The surface this nanobody covered lay mostly along the N-terminal helix of its target, an actinomycete zinc-dependent metalloprotease of the SprT family, and extended onto a second helical segment. The structures and binding effects below may be plausible, but all were predicted and none measured.

Target sequence: MNLSDAHALATHLVRHHGLTGWSVGWDNARRRAGLCRHQNRMISLSRHLVALYDAEQVREVVLHEIAHALVGPAHQHDAVWRATARRIGCTGRREIPPDAPRPPAPWVGRCPRGHEFERFRRPPGPASCSACSARFDQRFLIEWHRRGVGGTT

Starting nanobody: QVQLVETGGGLVQTGGSLRLSCKASGRTSIIFPMGWFRQAPGKERDFVAKIDIYIGETTYADSVKGRFTISRDNASNMVYLLMNNLKPEDTAVYYCAAGRLGKLDGYRAEDYDYWGQGTQVTVSS

Modelled complex:
Amino acid sequence: MNLSDAHALATHLVRHHGLTGWSVGWDNARRRAGLCRHQNRMISLSRHLVALYDAEQVREVVLHEIAHALVGPAHQHDAVWRATARRIGCTGRREIPPDAPRPPAPWVGRCPRGHEFERFRRPPGPASCSACSARFDQRFLIEWHRRGVGGTT
Amino acid sequence: QVQLVETGGGLVQTGGSLRLSCKASGRTSIIFPMGWFRQAPGKERDFVAKIDIYIGETTYADSVKGRFTISRDNASNMVYLLMNNLKPEDTAVYYCAAGRLGKLDGYRAEDYDYWGQGTQVTVSS
């Protein structure tokens, strides 16, 4: 979905459900489409996943997070949350369907023996390939780089 | 990019009923409020009814409340206007209209971006 159209849809739904003082924002998540940030009164949407979704999928994600905003932070996906989600027209599903589009992880690692790894966050320090050795072993250090960057240093 | 096609107009006697249909086609993934307008001879194009296709909320002009019903079938991309207890004053060309998101407060024709060709409704005495 076009991101400006998705932002307009999300803002419309937030306003309609009476979430005064709430905003719609973007993030770079690649595994979750939406997040309810109670502290900031913000529904945050993945720019990467939303770009791959149709309007119905975006509506579903936004209503899921609106349900969290309406019931408050003490209710994860419990009966109170599910009742609210149903009332506002969400399916009440907790997870994105397995066949939904997914972006690749931004960090790619390879060991000297060719085993590959993916991370959504920059690794904090040296890691070795668990496929080559169960223990940390400098012979099997994983070389990390960002996807789509040449990796020259 | 969006085409709207109305059907269901015609001649009916006072007190009769008609159902107008509007099929949306093309890039239907674009978010729309949808509505009906009408234009009588020598008059401006007037708001009749609108529906928020994502929430289902409906709004009617005062002159048609209780007699007309707007509805949507999401599976077929259809919007309907059921017109009951028709009066000679309801004689007009009826237009289906669609706007982009953010135009849902639109009671005016300029708030809508896409229009059908119109269908004639004539209510005889």

Numbering runs sequentially along each chain, with no antibody scheme. Each variant was built on the best design up to that point, called the parent, and compared with it. The starting nanobody could not be placed reliably on the target.

The first variant combined I31L and F32L in CDR1 with Y107T in CDR3, and the predicted consequence for complex formation was a gain. The nanobody now had a defined position, with its L32 against target H12, while L31 and T107 made no lasting contact. Leucine can lay a nonpolar surface against a histidine ring with less bulk than phenylalanine, so F32L was a plausible contributor, though it was not tested separately. All three replacements were carried forward.

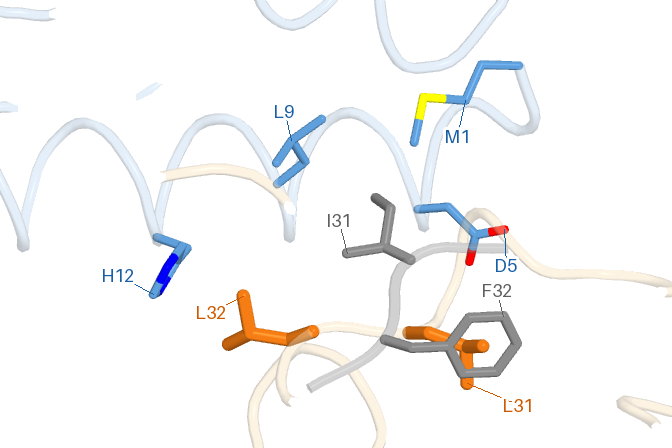
F32L and I31L near target M1, D5, L9 and H12, with old side chains in gray, new ones in orange and target residues in blue. Here and below, any dashes link polar atoms that lie close in one sampled model; the description keeps to bonds found in a majority of the models.

Next came I55V in CDR2 with L104P in CDR3, which in the modelled complex bound more favorably than the parent. Binder I55 had rested against target H12, L13 and H16, whereas the shorter valine kept only H16. Position 104 stayed off the target before and after. The contacts did not explain the gain, although proline restricts the backbone and might have steadied CDR3. Both replacements stayed.

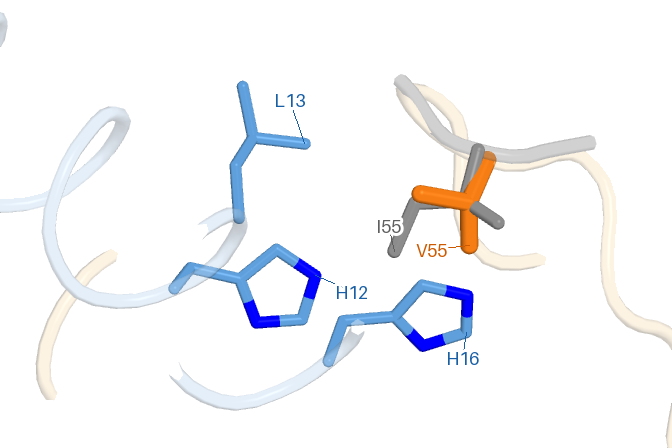
I55V beside target H12, L13 and H16.

Binding was then computed for L32A in CDR1 with Y54W and V55Y in CDR2, and it suffered badly. In the parent, L32 met target H12 and V55 met H16, while Y54 lay against target L9 and A55 and hydrogen-bonded to R59 through backbone. The variant had no dependable binding position. Trimming one contact residue while enlarging two others could have left a gap in one place and crowding in another. The parent was retained.

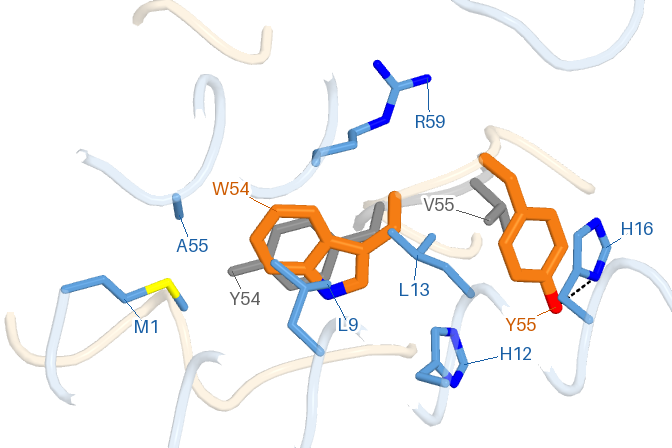
Y54W and V55Y among target L9, H12, L13, H16, A55 and R59.

M34I, at the end of CDR1, was evaluated alone, and the prediction was favorable. Neither side chain engaged the target. This position usually points into the core of an antibody domain, so the stiffer, branched isoleucine may have supported the loop from beneath. It became part of the parent.

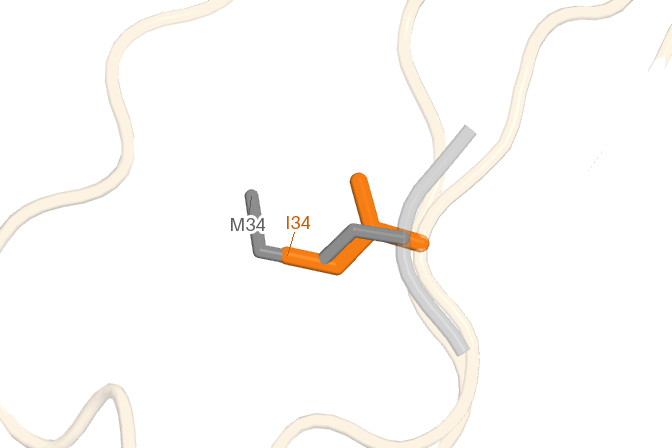
M34I, with no target residue near enough to be drawn.

For Y54M in CDR2, predicted affinity was severely compromised. The tyrosine had been in contact with target L9, A55 and R59, and with methionine the complex could no longer be modelled with confidence. Methionine is hydrophobic but flexible, and it lacks both the flat ring and the hydroxyl. Since nothing else changed, this suggested that the site needed more than a greasy side chain of roughly suitable size. Y54 remained.

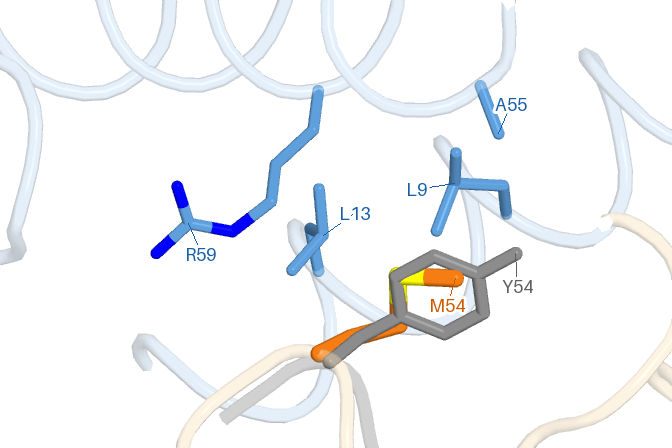
Y54M beside target L9, L13, A55 and R59.

Pairing S29G in CDR1 with Y112F in CDR3 brought a computed gain in binding. Binder S29 had only brushed target A55, and glycine brushed both A55 and M1. Position 112 made no persistent contact with either ring. Glycine may have let CDR1 adopt a more comfortable shape at the edge of the site, but such faint contacts were thin evidence for crediting it over Y112F. Both were adopted.

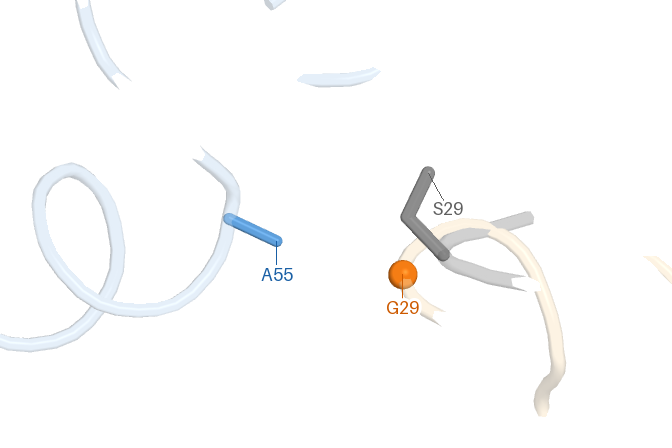
S29G next to target A55.

The variant carrying P33V in CDR1 and A109P in CDR3 was modelled as binding less favorably than the parent. Neither position engaged the target before or after. Elsewhere, however, binder R27 lost a salt bridge to target D5, and Y54 stopped resting against target R59. Removing one proline and introducing another changes which backbone shapes are available, which might have shifted those contact residues. The pair was dropped.

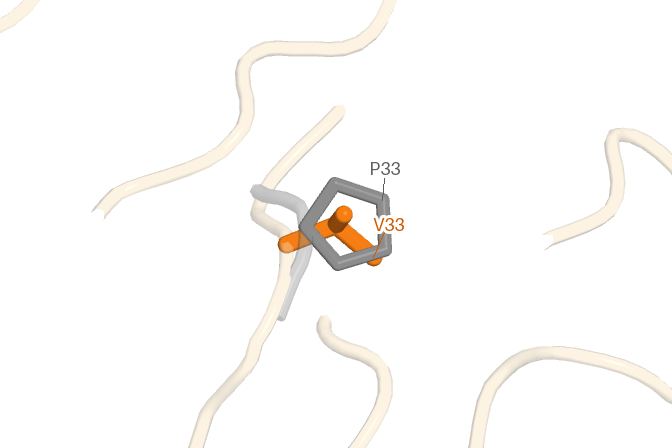
P33V, with no target residue within drawing range.

G29V, I30V and L32F, all in CDR1, were tried together and hurt predicted binding severely. In the parent, G29 grazed target M1 and A55, I30 grazed D5, and L32 sat against H12. No trustworthy placement emerged for the variant. Valine could have denied position 29 the backbone freedom of glycine, and the restored phenylalanine could have crowded H12, but the effects could not be separated. None was kept.

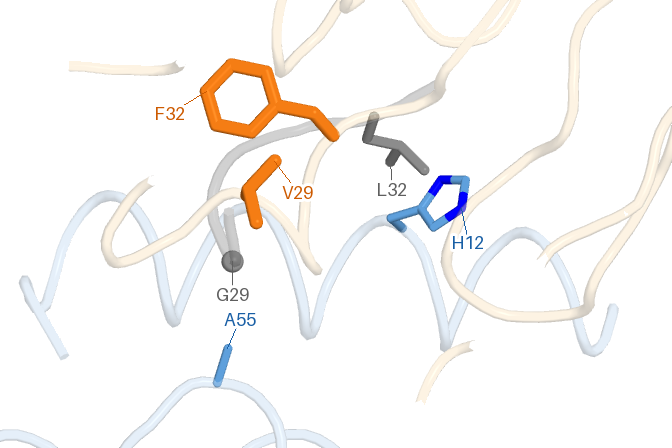
L32F and G29V near target H12 and A55, with the variant superimposed on the parent's pose.

For P33V in CDR1, I53W in CDR2 and G99I in CDR3, the computed call was favorable. None of these positions held a contact with the target in either form, and binder L101 even lost its contact with target D5. Each sat next to a contact residue in the sequence (L32, Y54 and R100), so they may have helped by shaping the loops. P33V had now appeared in both a loss and a gain, which showed how little a combined result says about one member. This variant became the parent.

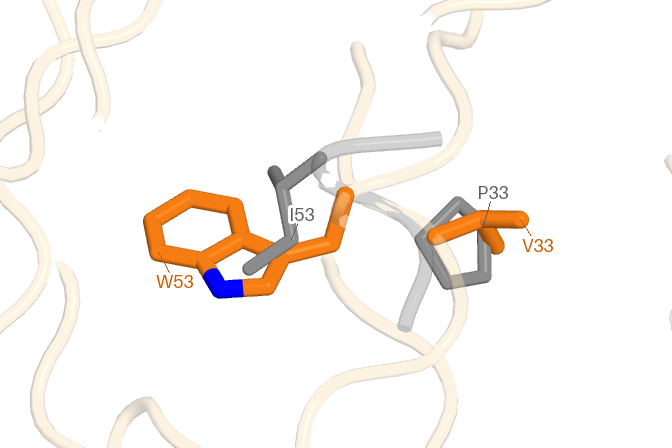
P33V and I53W, with no target residue close enough to appear.

With Y54H in CDR2, the expected affinity was reduced. Tyrosine in this parent lay against target L9 and R59. Histidine kept L9 and had a backbone hydrogen bond to R59, but no longer nestled against that arginine. Its smaller, more polar ring probably covered the spot less well, and the hydrogen bond apparently did not compensate. The tyrosine stayed.

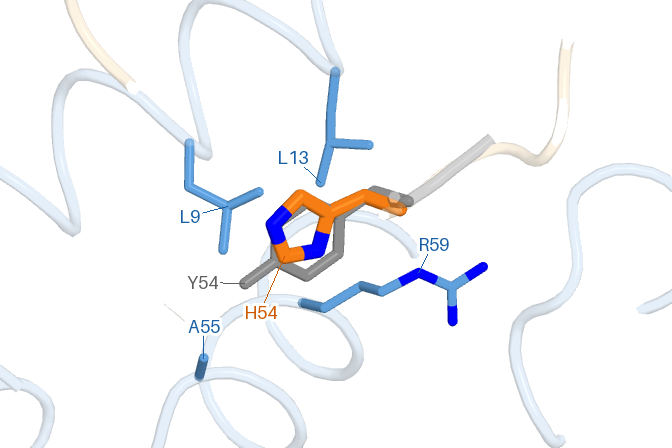
Y54H alongside target L9, L13, A55 and R59.

The single replacement L101Y in CDR3 meant a large predicted loss for complex formation. Binder L101 had fitted against target A8 and L9, a small nonpolar patch on the helix, and with tyrosine the binding position became uncertain. A long, rigid ring with a polar tip was probably a poor match for a patch suited to a compact aliphatic group. The leucine was kept.

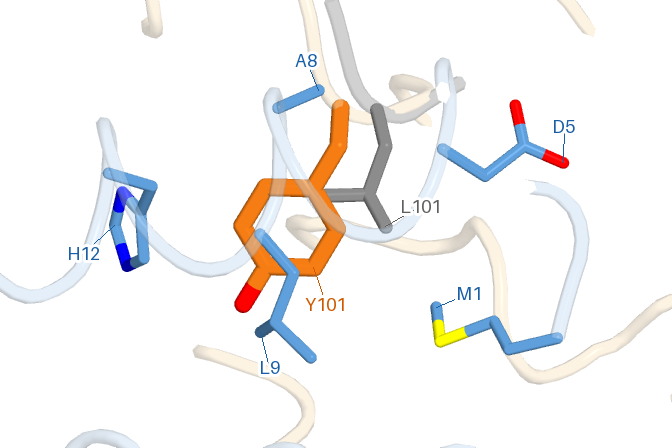
L101Y near target M1, D5, A8, L9 and H12.

In the models, G29N and L32Q in CDR1 with R100H in CDR3 bound far less favorably than the parent. The parent had G29 lightly touching target M1 and A55, L32 against H12, and R100 in a salt bridge with D5. The variant yielded no reliable arrangement. Glutamine put a polar amide where leucine had been, and histidine, shorter than arginine and mostly neutral, was a poor substitute opposite an aspartate. Either might have mattered, as might the lost glycine, and the parent stood.

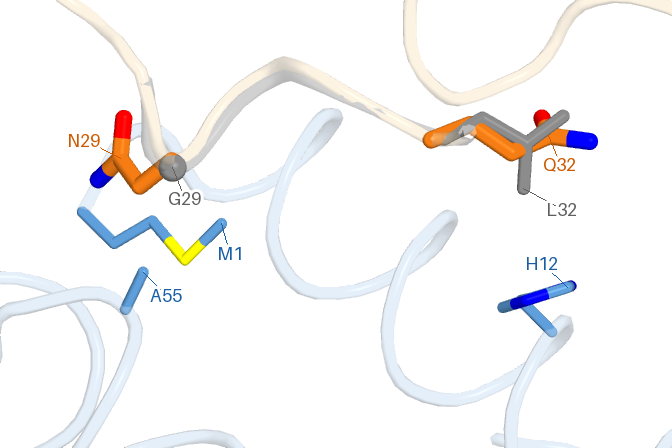
L32Q and G29N near target M1, H12 and A55, with the variant overlaid on the parent's pose.

Binding was predicted for L32I in CDR1 with R100L and G102P in CDR3, and it fell sharply. These positions had supplied the contact with target H12, the salt bridge to D5 and a glancing touch on A8, respectively. Afterward the nanobody could not be positioned with any assurance. Leucine cannot pair with a carboxylate, isoleucine branches closer to the backbone than leucine, and proline forbids many shapes open to glycine, so there were several possible causes. All three were discarded.

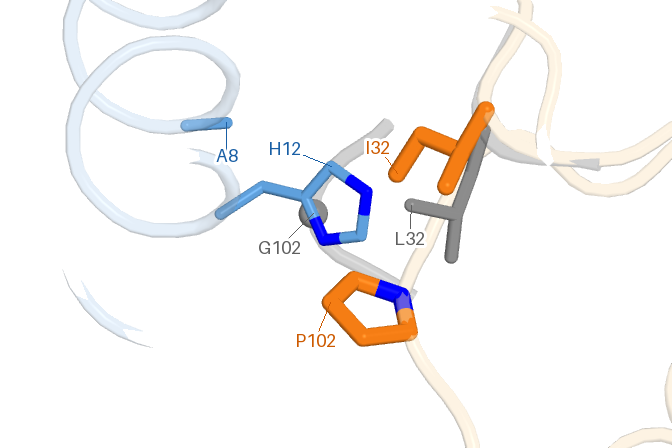
L32I and G102P near target A8 and H12, with the variant placed on the parent's pose.

Y54F in CDR2 was assessed by itself, and the prediction was strongly unfavorable. Phenylalanine still lay against target L9, but its other partner was A55 where tyrosine's had been R59. Only a hydroxyl had been removed. That group may have helped hold the ring beside the polar arginine, although no hydrogen bond from it was identified. Y54 was retained.

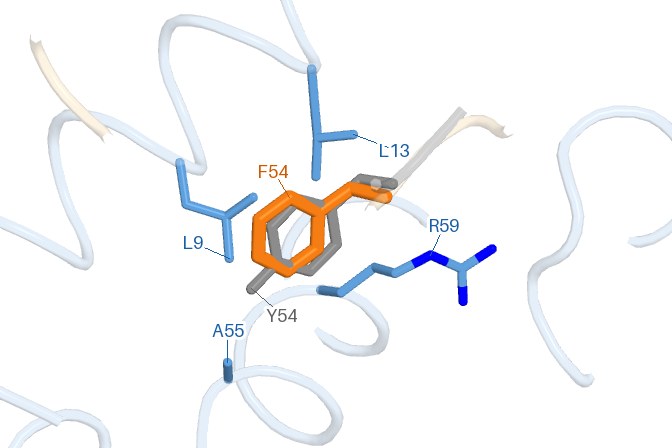
Y54F with target L9, L13, A55 and R59.

For R27H in CDR1 with L101R and G102R in CDR3, modelled affinity was heavily compromised. Binder R27 had by now only been skimming target N2 and D5, while L101 covered A8 and L9 and G102 brushed A8. The variant had no credible docked position. Placing two long, charged side chains over a nonpolar patch was a likely difficulty, though R27H could have contributed. The parent was unchanged.

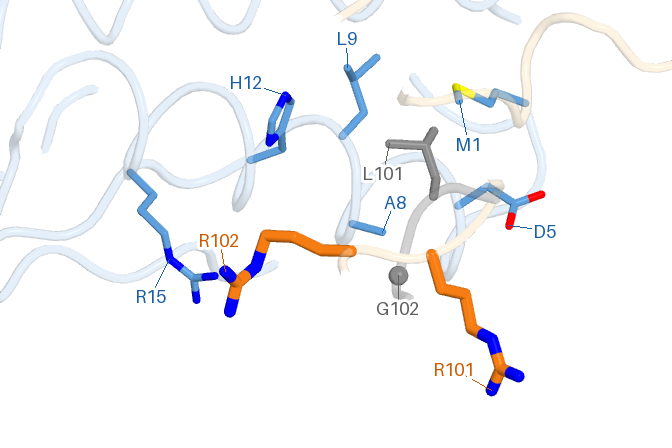
G102R and L101R near target M1, D5, A8, L9, H12 and R15, with the variant superimposed on the parent's pose.

Y54F together with E57S, both in CDR2, gave a loss in computed binding. The ring at 54 again kept target L9 and traded R59 for A55, and serine gave up the light touch that binder E57 had made on target H16. The drop was smaller than for Y54F alone, so E57S seemed to soften it, for reasons the contacts did not reveal. Neither was carried forward.

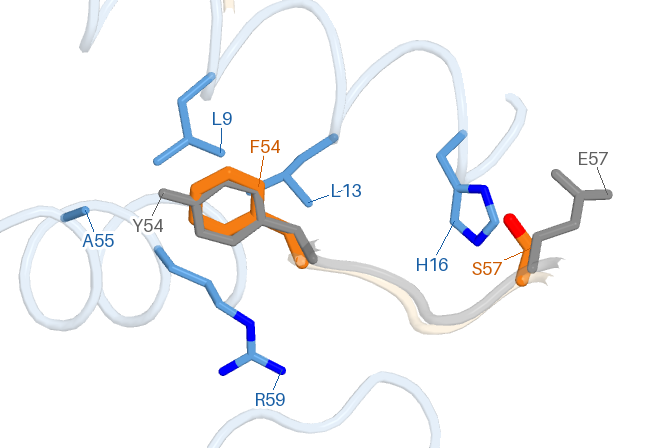
Y54F and E57S near target L9, L13, H16, A55 and R59.

A variant with I30L in CDR1, V55T in CDR2 and R100S in CDR3 was predicted to bind much less favorably than the parent. Position 30 still grazed target D5, and threonine still met H16, but the short, neutral serine lost the salt bridge to D5. Binder Y54 also exchanged its close fit against target R59 for a backbone hydrogen bond. The missing charge pair was the most obvious suspect, though it was not isolated. These replacements were left out.

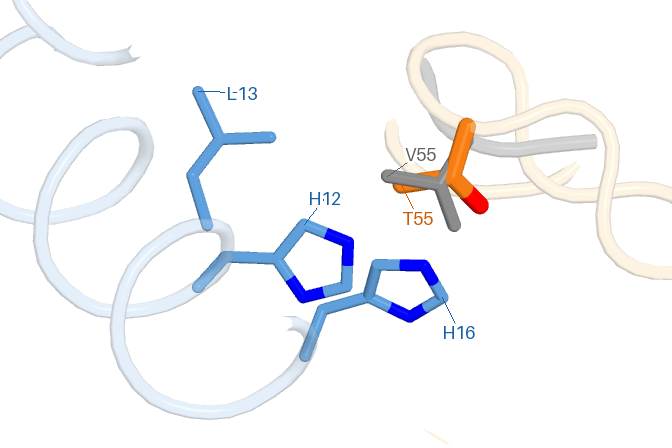
V55T beside target H12, L13 and H16.

The best design overall was therefore the variant that introduced P33V, I53W and G99I, which also inherited S29G, I31L, F32L, M34I, I55V, L104P, Y107T and Y112F. Its predicted binding was far better than that of the start, and its interface was modelled with confidence.

Final nanobody: QVQLVETGGGLVQTGGSLRLSCKASGRTGILLVIGWFRQAPGKERDFVAKIDWYVGETTYADSVKGRFTISRDNASNMVYLLMNNLKPEDTAVYYCAAIRLGKPDGTRAEDFDYWGQGTQVTVSS

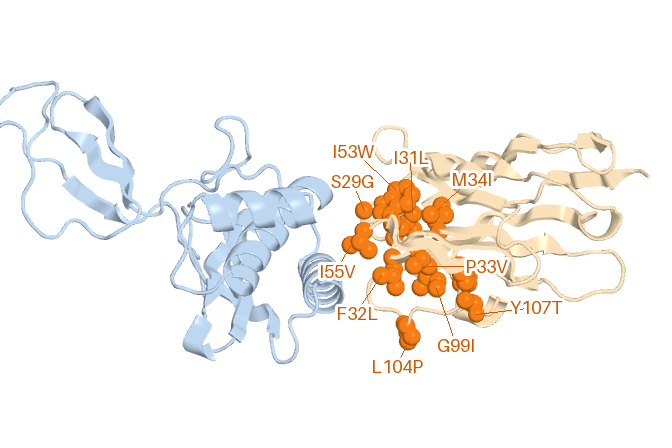
The whole final complex, with the target in pale blue, the binder in pale orange and side chains that differ from the start as orange spheres.

Taken together, the predictions favored a binder that followed the target's first helix with closely fitted side chains. Binder R100 supplied a long positive group for target D5, and L101 a compact aliphatic one for A8 and L9. Target H12 was met by L32 and by a hydrogen bond from binder D52, which was never varied, while the small V55 rested on H16. Y54 spanned target L9 and R59 and apparently needed both its ring and its hydroxyl.

The firmest things to avoid, each shown by a single replacement, were methionine, histidine or phenylalanine at 54 and tyrosine at 101. Moving away from L32 or R100 also went with large predicted losses, though always alongside other changes. Beyond that, the predictions favored preserving these contact residues and tuning the positions around them, where M34I and several combined replacements helped without any direct hold on the target.